Side-chain substitutions in an antibody Fv directed at a bacterial lyase/dioxygenase

The target was a lyase/dioxygenase from Bacillota, possibly a single domain of the full protein. Its binding site comprised several β-strands, an adjoining loop and one side of a helix.

Target sequence: MIINKIGKVTIYVKDQEDAKDFWLNKVGFVLKFEQPMGPDFSWIEVGPSEDEFTTLVLYSREAMEQHDPSKIAHPSILFSTSDIESAYEKLKQNGVEVGEMLRMPFGNMFSFKDQDGNDYILREDK

Starting antibody Fv: VH: QVQLQQSGPRLVRPSQTLSLTCAISGDSISTSASQWSWIRQSPSRGLEWLGRTVFILFWLNDYAVSVKSRITVNPDTSRNQFTLQLNSVTPEDTALYYCARGSVRRKPPRGLYFAYWGQGTLVTVSS VL: QSALTQPASVSGSPGQSITISCTGTSSNIGKKNRVNWYQQHPDKAPKVLLYEVNKRASGVSSRFSGSKSGNTASLTISGLQAEDQADYHCSSFAKIDLFVFGGGTKLTVL

Structure prediction before any mutation:
């Protein structure tokens, strides 16, 4: 086996504190790691739970633009939930922009946007 | 426990390159978000931060404006150490040189400060 | 030229309180949570006392406290002891110069 796990997925955010608020308080992720690196820049990892190995890195877009702007891209991420109806209502209640619920044979799903307008898909996997 | 052990020459002639090494034990230089700095101290200028290397997605380097044109800080992951190279030295570069590791805490409160320091190396730049 | 200004020396007697000032700019000390303090005994490396203005590092006595007002930070040492005789350095950070230090203050305990 060459690759054992997906370790980290990076998203590039306009403001790291706004991104922390979105993922922690509106989506309900936990803070996995945070280290200040400078006055306007921190290393930040969030994830669905303490036990989840894979983390989302909330990287400053401005910092990467100064280092290597060619690395800035938004990954296509499909998140999984066990109760999509509850997730849909919770995200709406928290003011998250959500798309229409799509009812599919392989799992119901909908899109949502983060604080910067980036899209994600959440699907119920049974 | 993290420990930093310095080595390198103590006398350097003007116009040459000052090179120092900081060996790390009790931690990996590749630990994510860890920060590895060089700081010097002289009677006339006190403590001066010179530069750092850090691994967060890539090896990133930051250098003080006063030395930016002359300094290089390099990680060496195979030896678990990092180096300072300061080109074109003058007697004003005579100082006590320290390597230091930045603070890293998994839980709040977190800060940005130098938590571990090497023993210091007095470097004299003289003809 | 130090980026932050400290008095060159301060003195006090055992049991007294003393304060060491550190003055910077709106771009470093004037910003929230951008002040650290280090203690340095002769022939030793500096050791962090306070970070983020007033937070004590592990193992640091509550006799050490910090504050700031505008662009000036202060380190206060209460109940002065002979072992407090050392050099004290303030530090800050900003976008242009990531880490900056004061010139240092020599504390003498008489």
């Amino acid at each position: 086996m060459i690759i054992n796990k997906i370790g980290k997925v990076t998203i590039y955010v306009k403001d790291q504190e706004d991104a922390k608020d979105f993922w922690l308080n509106k989506v309900g992720f936990v803070l996995k790691f945070e280290q200040p690196m400078g006055p306007d820049f921190s290393w930040i990892e969030v994830g669905p739970s303490e036990d989840e190995f894979t983390t989302l890195v909330l990287y400053s877009r401005e910092a990467m633009e100064q280092h290597d702007p060619s690395k800035i891209a938004h990954p296509s991420i499909l998140f999984s939930t066990s109760d999509i109806e509850s997730a849909y209502e919770k995200l709406k209640q928290n003011g998250v922009e959500v798309g229409e619920m799509l009812r599919m044979p392989f799992g119901n799903m909908f899109s949502f946007k983060d604080q910067d307008g980036n899209d994600y898909i959440l699907r119920e996997d049974k | 426990q993290v420990q930093l052990q310095q080595s390198g020459p103590r006398l350097v002639r003007p116009s040459q390159t000052l090179s120092l090494t900081c060996a790390i034990s009790g931690d990996s230089i590749s630990t994510s978000a860890s920060q590895w700095s060089w700081i010097r101290q002289s009677p006339s200028r006190g403590l001066e931060w010179l530069g750092r290397t850090v691994f967060i997605l890539f090896w990133l380097n930051d250098y003080a404006v006063s030395v930016k044109s002359r300094i290089t800080v390099n990680p060496d992951t195979s030896r678990n150490q990092f180096t300072l190279q300061l080109n074109s030295v003058t007697p004003e570069d005579t100082a006590l040189y320290y390597c230091a590791r930045g603070s890293v805490r998994r839980k709040p409160p977190r800060g940005l400060y130098f938590a571990y320091w090497g023993q210091g190396t007095l470097v004299t730049v003289s003809s | 030229q130090s980026a932050l200004t400290q008095p060159a020396s301060v003195s006090g007697s055992p049991g007294q309180s003393i304060t060491i000032s550190c003055t910077g700019t709106s771009s470093n000390i004037g910003k929230k949570n951008r002040v650290n303090w280090y203690q340095q005994h002769p022939d030793k490396a500096p050791k962090v006392l306070l970070y983020e203005v007033n937070k004590r590092a592990s193992g640091v006595s509550s006799r050490f406290s910090g504050s700031k007002s505008g662009n000036t930070a202060s380190l206060t040492i209460s109940g002065l002891q002979a072992e407090d005789q050392a050099d004290y350095h303030c530090s800050s950070f900003a976008k242009i110069d990531l880490f900056v230090f004061g010139g240092g203050t020599k504390l003498t305990v008489l």

Binder residues are labelled HC (heavy chain) or LC (light chain), with sequential numbering along each chain. The starting design lay along target residues Phe33 to Asp40, while its second HC loop reached Trp43 and the helical residues Met64 and His67. All structures and binding effects were computed, and none was tested experimentally. Each trial modified the best design so far, called the reference, and was compared with it.

1. HC arginine 110 was changed to asparagine. In the third HC loop, the arginine had lain against target Glu34, forming a salt bridge and a hydrogen bond to its backbone. Predicted binding improved, and the variant became the reference. Asparagine kept the hydrogen bond and added one to target Gln35. HC Lys107 also engaged target Leu31, Lys32 and Glu50, although HC Ile56 left target Tyr59. A short amide may have fitted this strand better than a long, charged side chain.

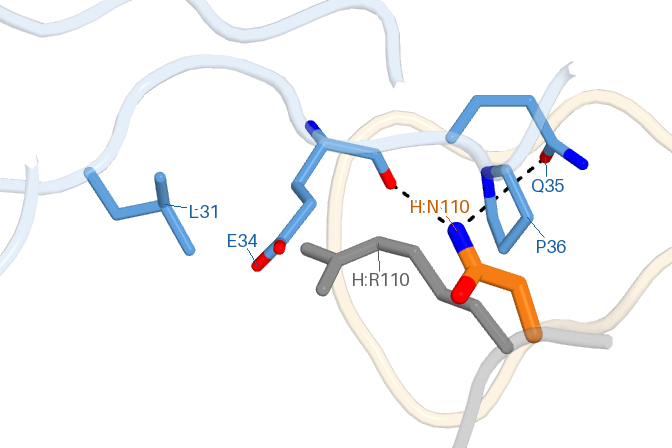
HC arginine 110 (gray) to asparagine (orange), with target Leu31, Glu34, Gln35 and Pro36 in blue. The close-ups each come from a single predicted structure, whose polar contacts are dashed; the description keeps to bonds found in a majority of the models.

2. HC phenylalanine 58 to tyrosine was combined with HC arginine 105 to phenylalanine. Phe58 had rested on target Tyr59, Met64 and His67, and the backbone of Arg105 had hydrogen-bonded to target Gln35. The variant was predicted to associate far less readily than the reference and was set aside. It could not be placed reliably on the target, and this trial alone could not assign the loss to either substitution.

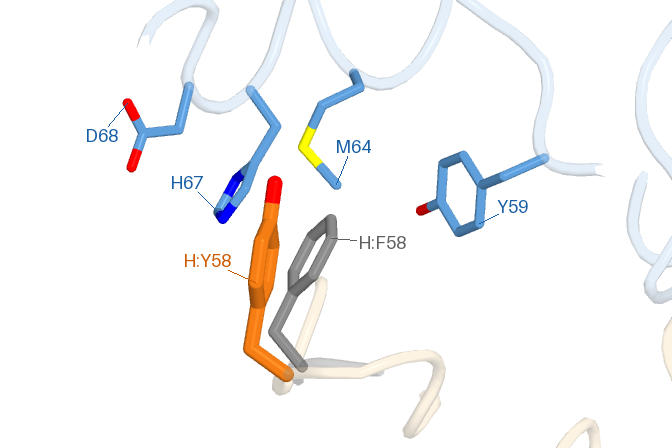
HC phenylalanine 58 to tyrosine, overlaid on the reference pose beside target Tyr59, Met64 and His67.

3. HC serine 34 to isoleucine was paired with HC arginine 52 to leucine. The serine had grazed target Met37, and the arginine had hydrogen-bonded to that residue's backbone. The computed effect was to weaken binding greatly, so the reference stood. No dependable model of the complex emerged. Leucine lacks a side-chain hydrogen-bond donor, and isoleucine adds bulk, so either could have contributed.

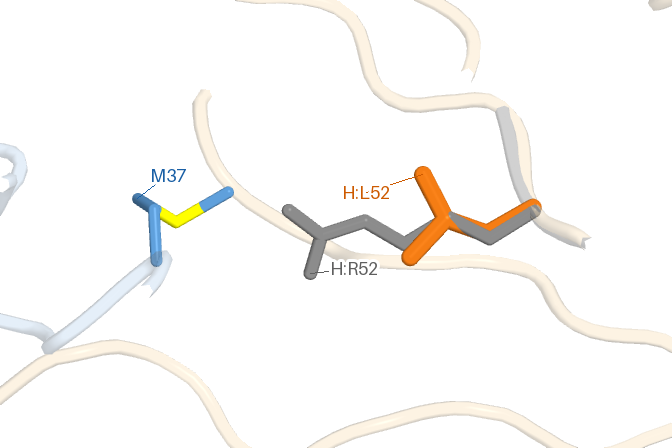
HC arginine 52 to leucine, overlaid on the reference pose beside target Met37.

4. HC phenylalanine 58 to tyrosine was combined with HC leucine 60 to lysine. The ring had contacted target Tyr59, Met64 and His67, whereas the leucine had only brushed His67. This binder was expected to bind more avidly, and both substitutions were carried forward. Tyrosine stayed against Met64 and His67, lysine found no lasting partner, and HC Asn110 lost its hydrogen bond to target Gln35. These contacts did not explain the gain, but the tolerance of tyrosine pointed to HC Phe105 as the likelier liability in trial 2.

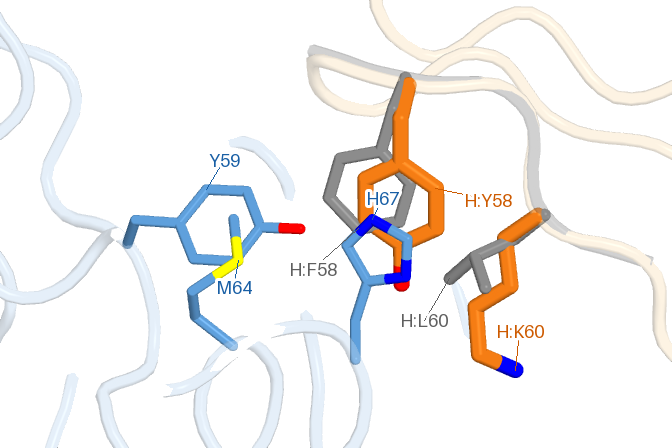
HC phenylalanine 58 to tyrosine and leucine 60 to lysine, with target Tyr59, Met64 and His67.

5. HC glycine 111, whose backbone had hydrogen-bonded to target Gln35, was changed to leucine. Modelled binding appeared diminished, and glycine was retained. Leucine scarcely reached Gln35, and the backbones of HC Ser103, Arg105 and Arg106 lost their hydrogen bonds to the same strand, although LC Phe93 and Lys95 gained contacts at target Gly38 and Pro39, respectively. Adding a side chain probably disturbed the close fit of loop against strand.

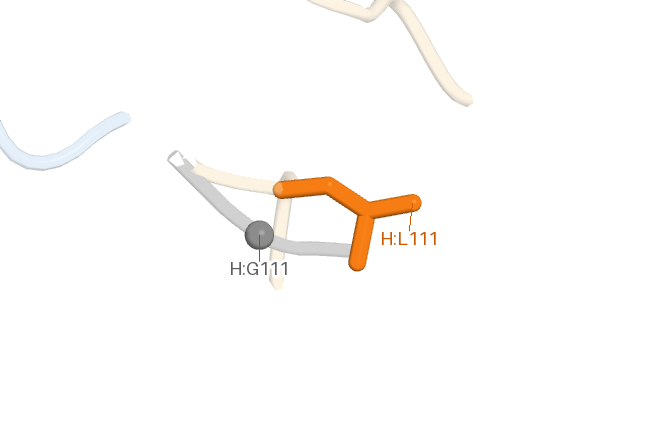
HC glycine 111 to leucine, with the reference binder overlaid on the variant's pose.

6. LC arginine 34 to methionine accompanied LC leucine 98 to serine. The arginine had leaned on target Pro39, and the leucine had skimmed Gly38 and Pro39. Predicted binding persisted almost unchanged, and the reference was kept. Neither new residue held a steady contact. LC Lys95 lost a salt bridge to target Asp40, while HC Asn110 regained its hydrogen bond to target Gln35, so losses and gains may have balanced.

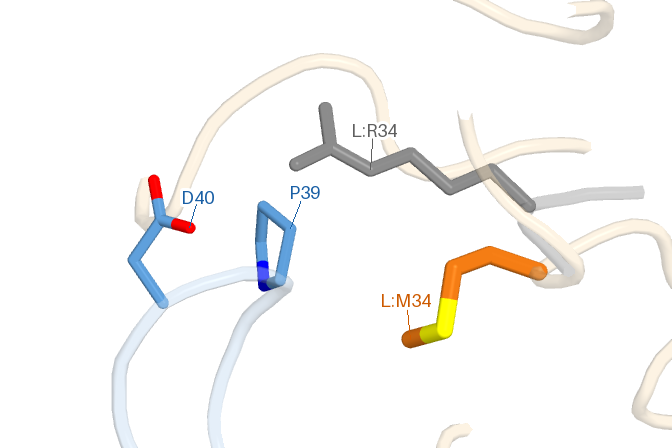
LC arginine 34 to methionine, with target Pro39 and Asp40.

7. HC proline 108, which had rested against target Leu31, was changed to asparagine. The variant was computed to associate less readily and was not retained. Asparagine only brushed target Glu34, and HC Arg106 and Asn110 lost hydrogen bonds to that residue's backbone, although LC Arg34 gained contact with target Pro36. The proline ring probably supplied both a nonpolar surface and a useful restraint on the loop.

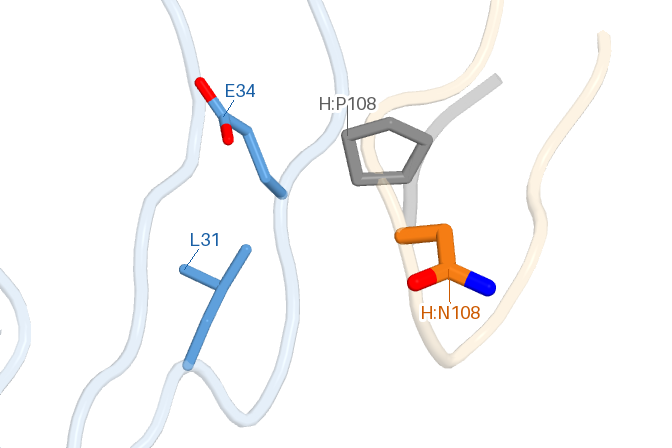
HC proline 108 to asparagine, with target Leu31 and Glu34.

8. HC lysine 107 was changed to methionine. The lysine had lain against target Lys32 and formed a salt bridge with Glu50. The substitution left predicted binding about as it was, and the reference stood. Methionine made no persistent contact, suggesting that the lysine's interactions had been worth little. Surface salt bridges often barely repay the cost of removing water from their charges.

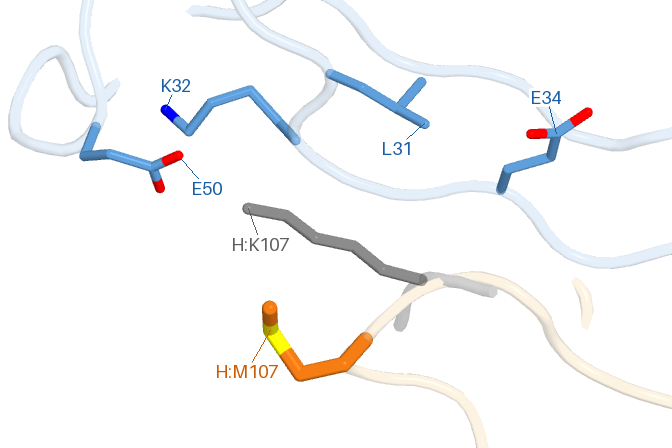
HC lysine 107 to methionine, with target Leu31, Lys32, Glu34 and Glu50.

9. HC serine 103, whose backbone had hydrogen-bonded to target Gln35, was changed to proline. The binder was expected to hold the target more tightly and became the reference. Proline touched Gln35 only lightly, HC Val104 left target Phe33, and HC Arg105 lost its backbone hydrogen bond to Gln35. The contacts therefore did not account for the gain. Proline may have stiffened the loop in a shape suited to binding.

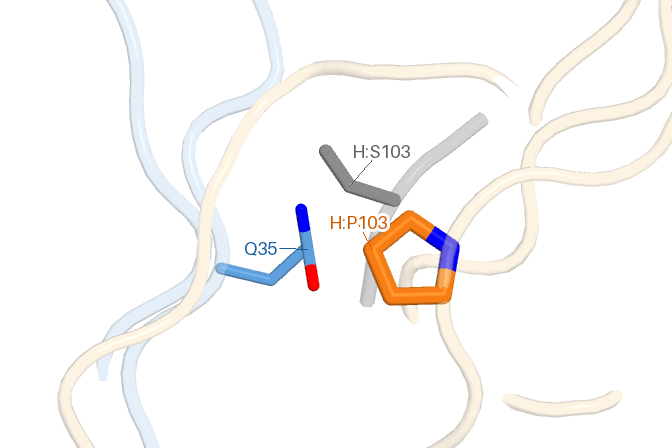
HC serine 103 to proline, with target Gln35.

10. HC tyrosine 58, which had lain against target Met64 and His67, was changed to threonine. With threonine present, modelled binding appeared greatly diminished, and tyrosine was kept. The variant had no reliable bound arrangement. A short, β-branched side chain probably could not cover the helix surface as the ring had done.

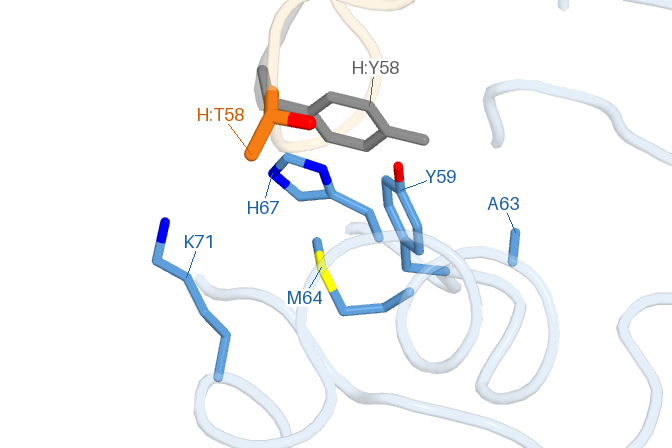
HC tyrosine 58 to threonine, overlaid on the reference pose beside target Ala63, Met64 and His67.

11. HC tyrosine 58 to tryptophan was paired with HC arginine 106 to methionine. The tyrosine had contacted target Met64 and His67, and the arginine had grazed target Phe33. Predicted binding deteriorated sharply, and neither substitution was kept. The complex was too uncertain for contacts to be assigned. The larger indole ring may have crowded the helix, but an effect of the methionine could not be excluded.

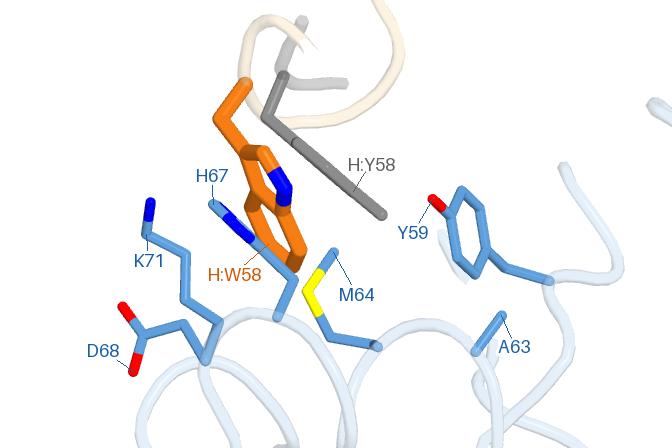
HC tyrosine 58 to tryptophan, overlaid on the reference pose beside target Ala63, Met64 and His67.

12. HC glycine 111 was changed to glutamate. Its backbone had hydrogen-bonded to target Gln35. The variant was predicted to associate far less readily, leaving the reference in place. No trustworthy placement was obtained. As with leucine, there was probably too little room for a side chain, and burying a charge may have added to the penalty.

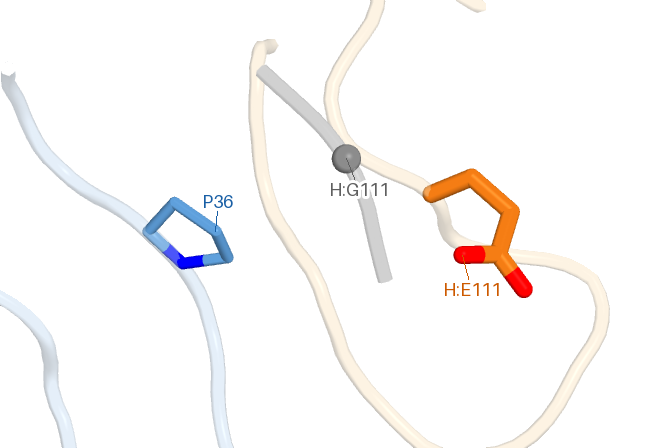
HC glycine 111 to glutamate, overlaid on the reference pose beside target Pro36.

13. HC arginine 52, which had hydrogen-bonded to the backbone of target Met37, was changed to glutamate. The computed effect was to weaken binding, so arginine remained. Glutamate found no stable partner, and HC Leu112 lost contact with target Gly38. Like leucine in trial 3, a carboxylate cannot donate a hydrogen bond to a backbone carbonyl, which plausibly explained the loss.

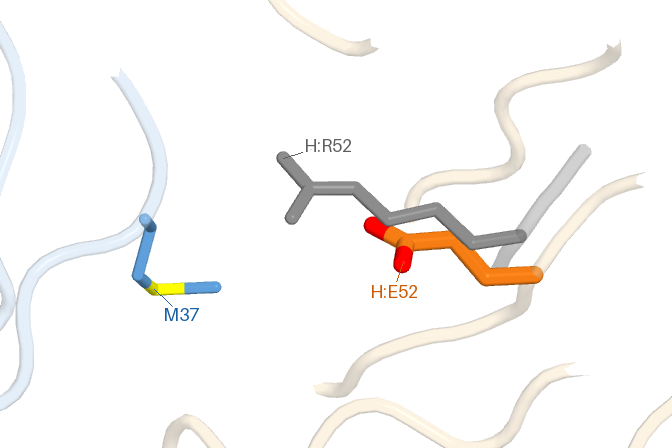
HC arginine 52 to glutamate, with target Met37.

14. HC arginine 106 to histidine was combined with HC glycine 111 to aspartate. The arginine had skimmed target Phe33, and the glycine backbone had bonded to target Gln35. This binder was expected to bind far less avidly and was set aside. Its position on the target could not be established. The other results at position 111 made aspartate the likelier cause, although histidine was not tested alone.

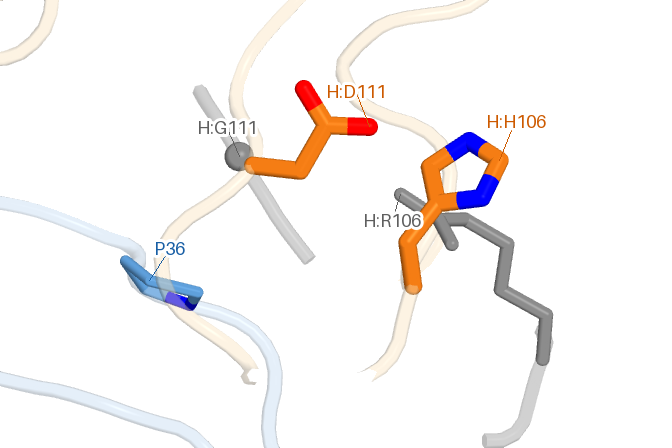
HC glycine 111 to aspartate and arginine 106 to histidine, overlaid on the reference pose beside target Pro36.

The best design overall came from trial 9 and was predicted to bind far better than the start, with a confidently modelled interface. It carried four HC substitutions: phenylalanine 58 to tyrosine, leucine 60 to lysine, serine 103 to proline and arginine 110 to asparagine.

Final sequence: VH: QVQLQQSGPRLVRPSQTLSLTCAISGDSISTSASQWSWIRQSPSRGLEWLGRTVFILYWKNDYAVSVKSRITVNPDTSRNQFTLQLNSVTPEDTALYYCARGPVRRKPPNGLYFAYWGQGTLVTVSS VL: QSALTQPASVSGSPGQSITISCTGTSSNIGKKNRVNWYQQHPDKAPKVLLYEVNKRASGVSSRFSGSKSGNTASLTISGLQAEDQADYHCSSFAKIDLFVFGGGTKLTVL

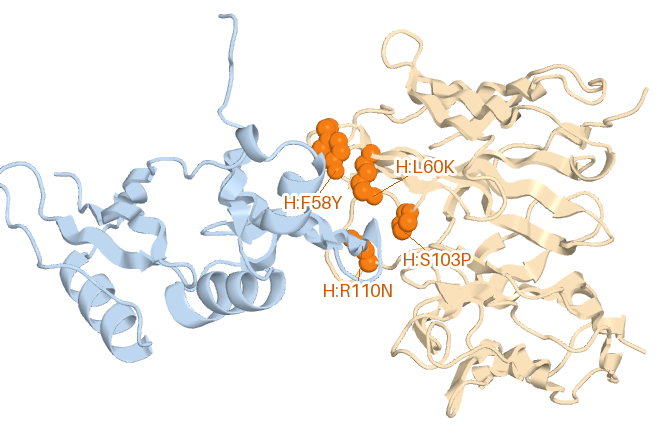
The final complex, with the target pale blue, the binder pale orange and the substituted side chains as orange spheres.

The predictions favored a binder that followed the target's Glu34 to Met37 strand closely, hydrogen-bonding through amides at HC 35 and 110, arginine at HC 52 and the backbone of glycine at HC 111. Prolines were preferred at HC 103 and 108, perhaps for shaping the loop. Nonpolar contacts surrounded these bonds: HC Ile56 and Leu57 lay on target Trp43 and its aromatic neighbors, HC Leu112 on Pro36 to Gly38, and LC Phe93 on Pro39. The target helix was best served by a single aromatic ring at HC 58, with tyrosine favored together with lysine at HC 60.

The charges at HC 107 and LC 34 appeared dispensable. The predictions argued against adding a side chain at HC 111, removing the donor at HC 52, relaxing the proline at HC 108 or shrinking the residue at HC 58. Tryptophan at HC 58 and phenylalanine at HC 105 were also suspect, although each was tried only as part of a pair.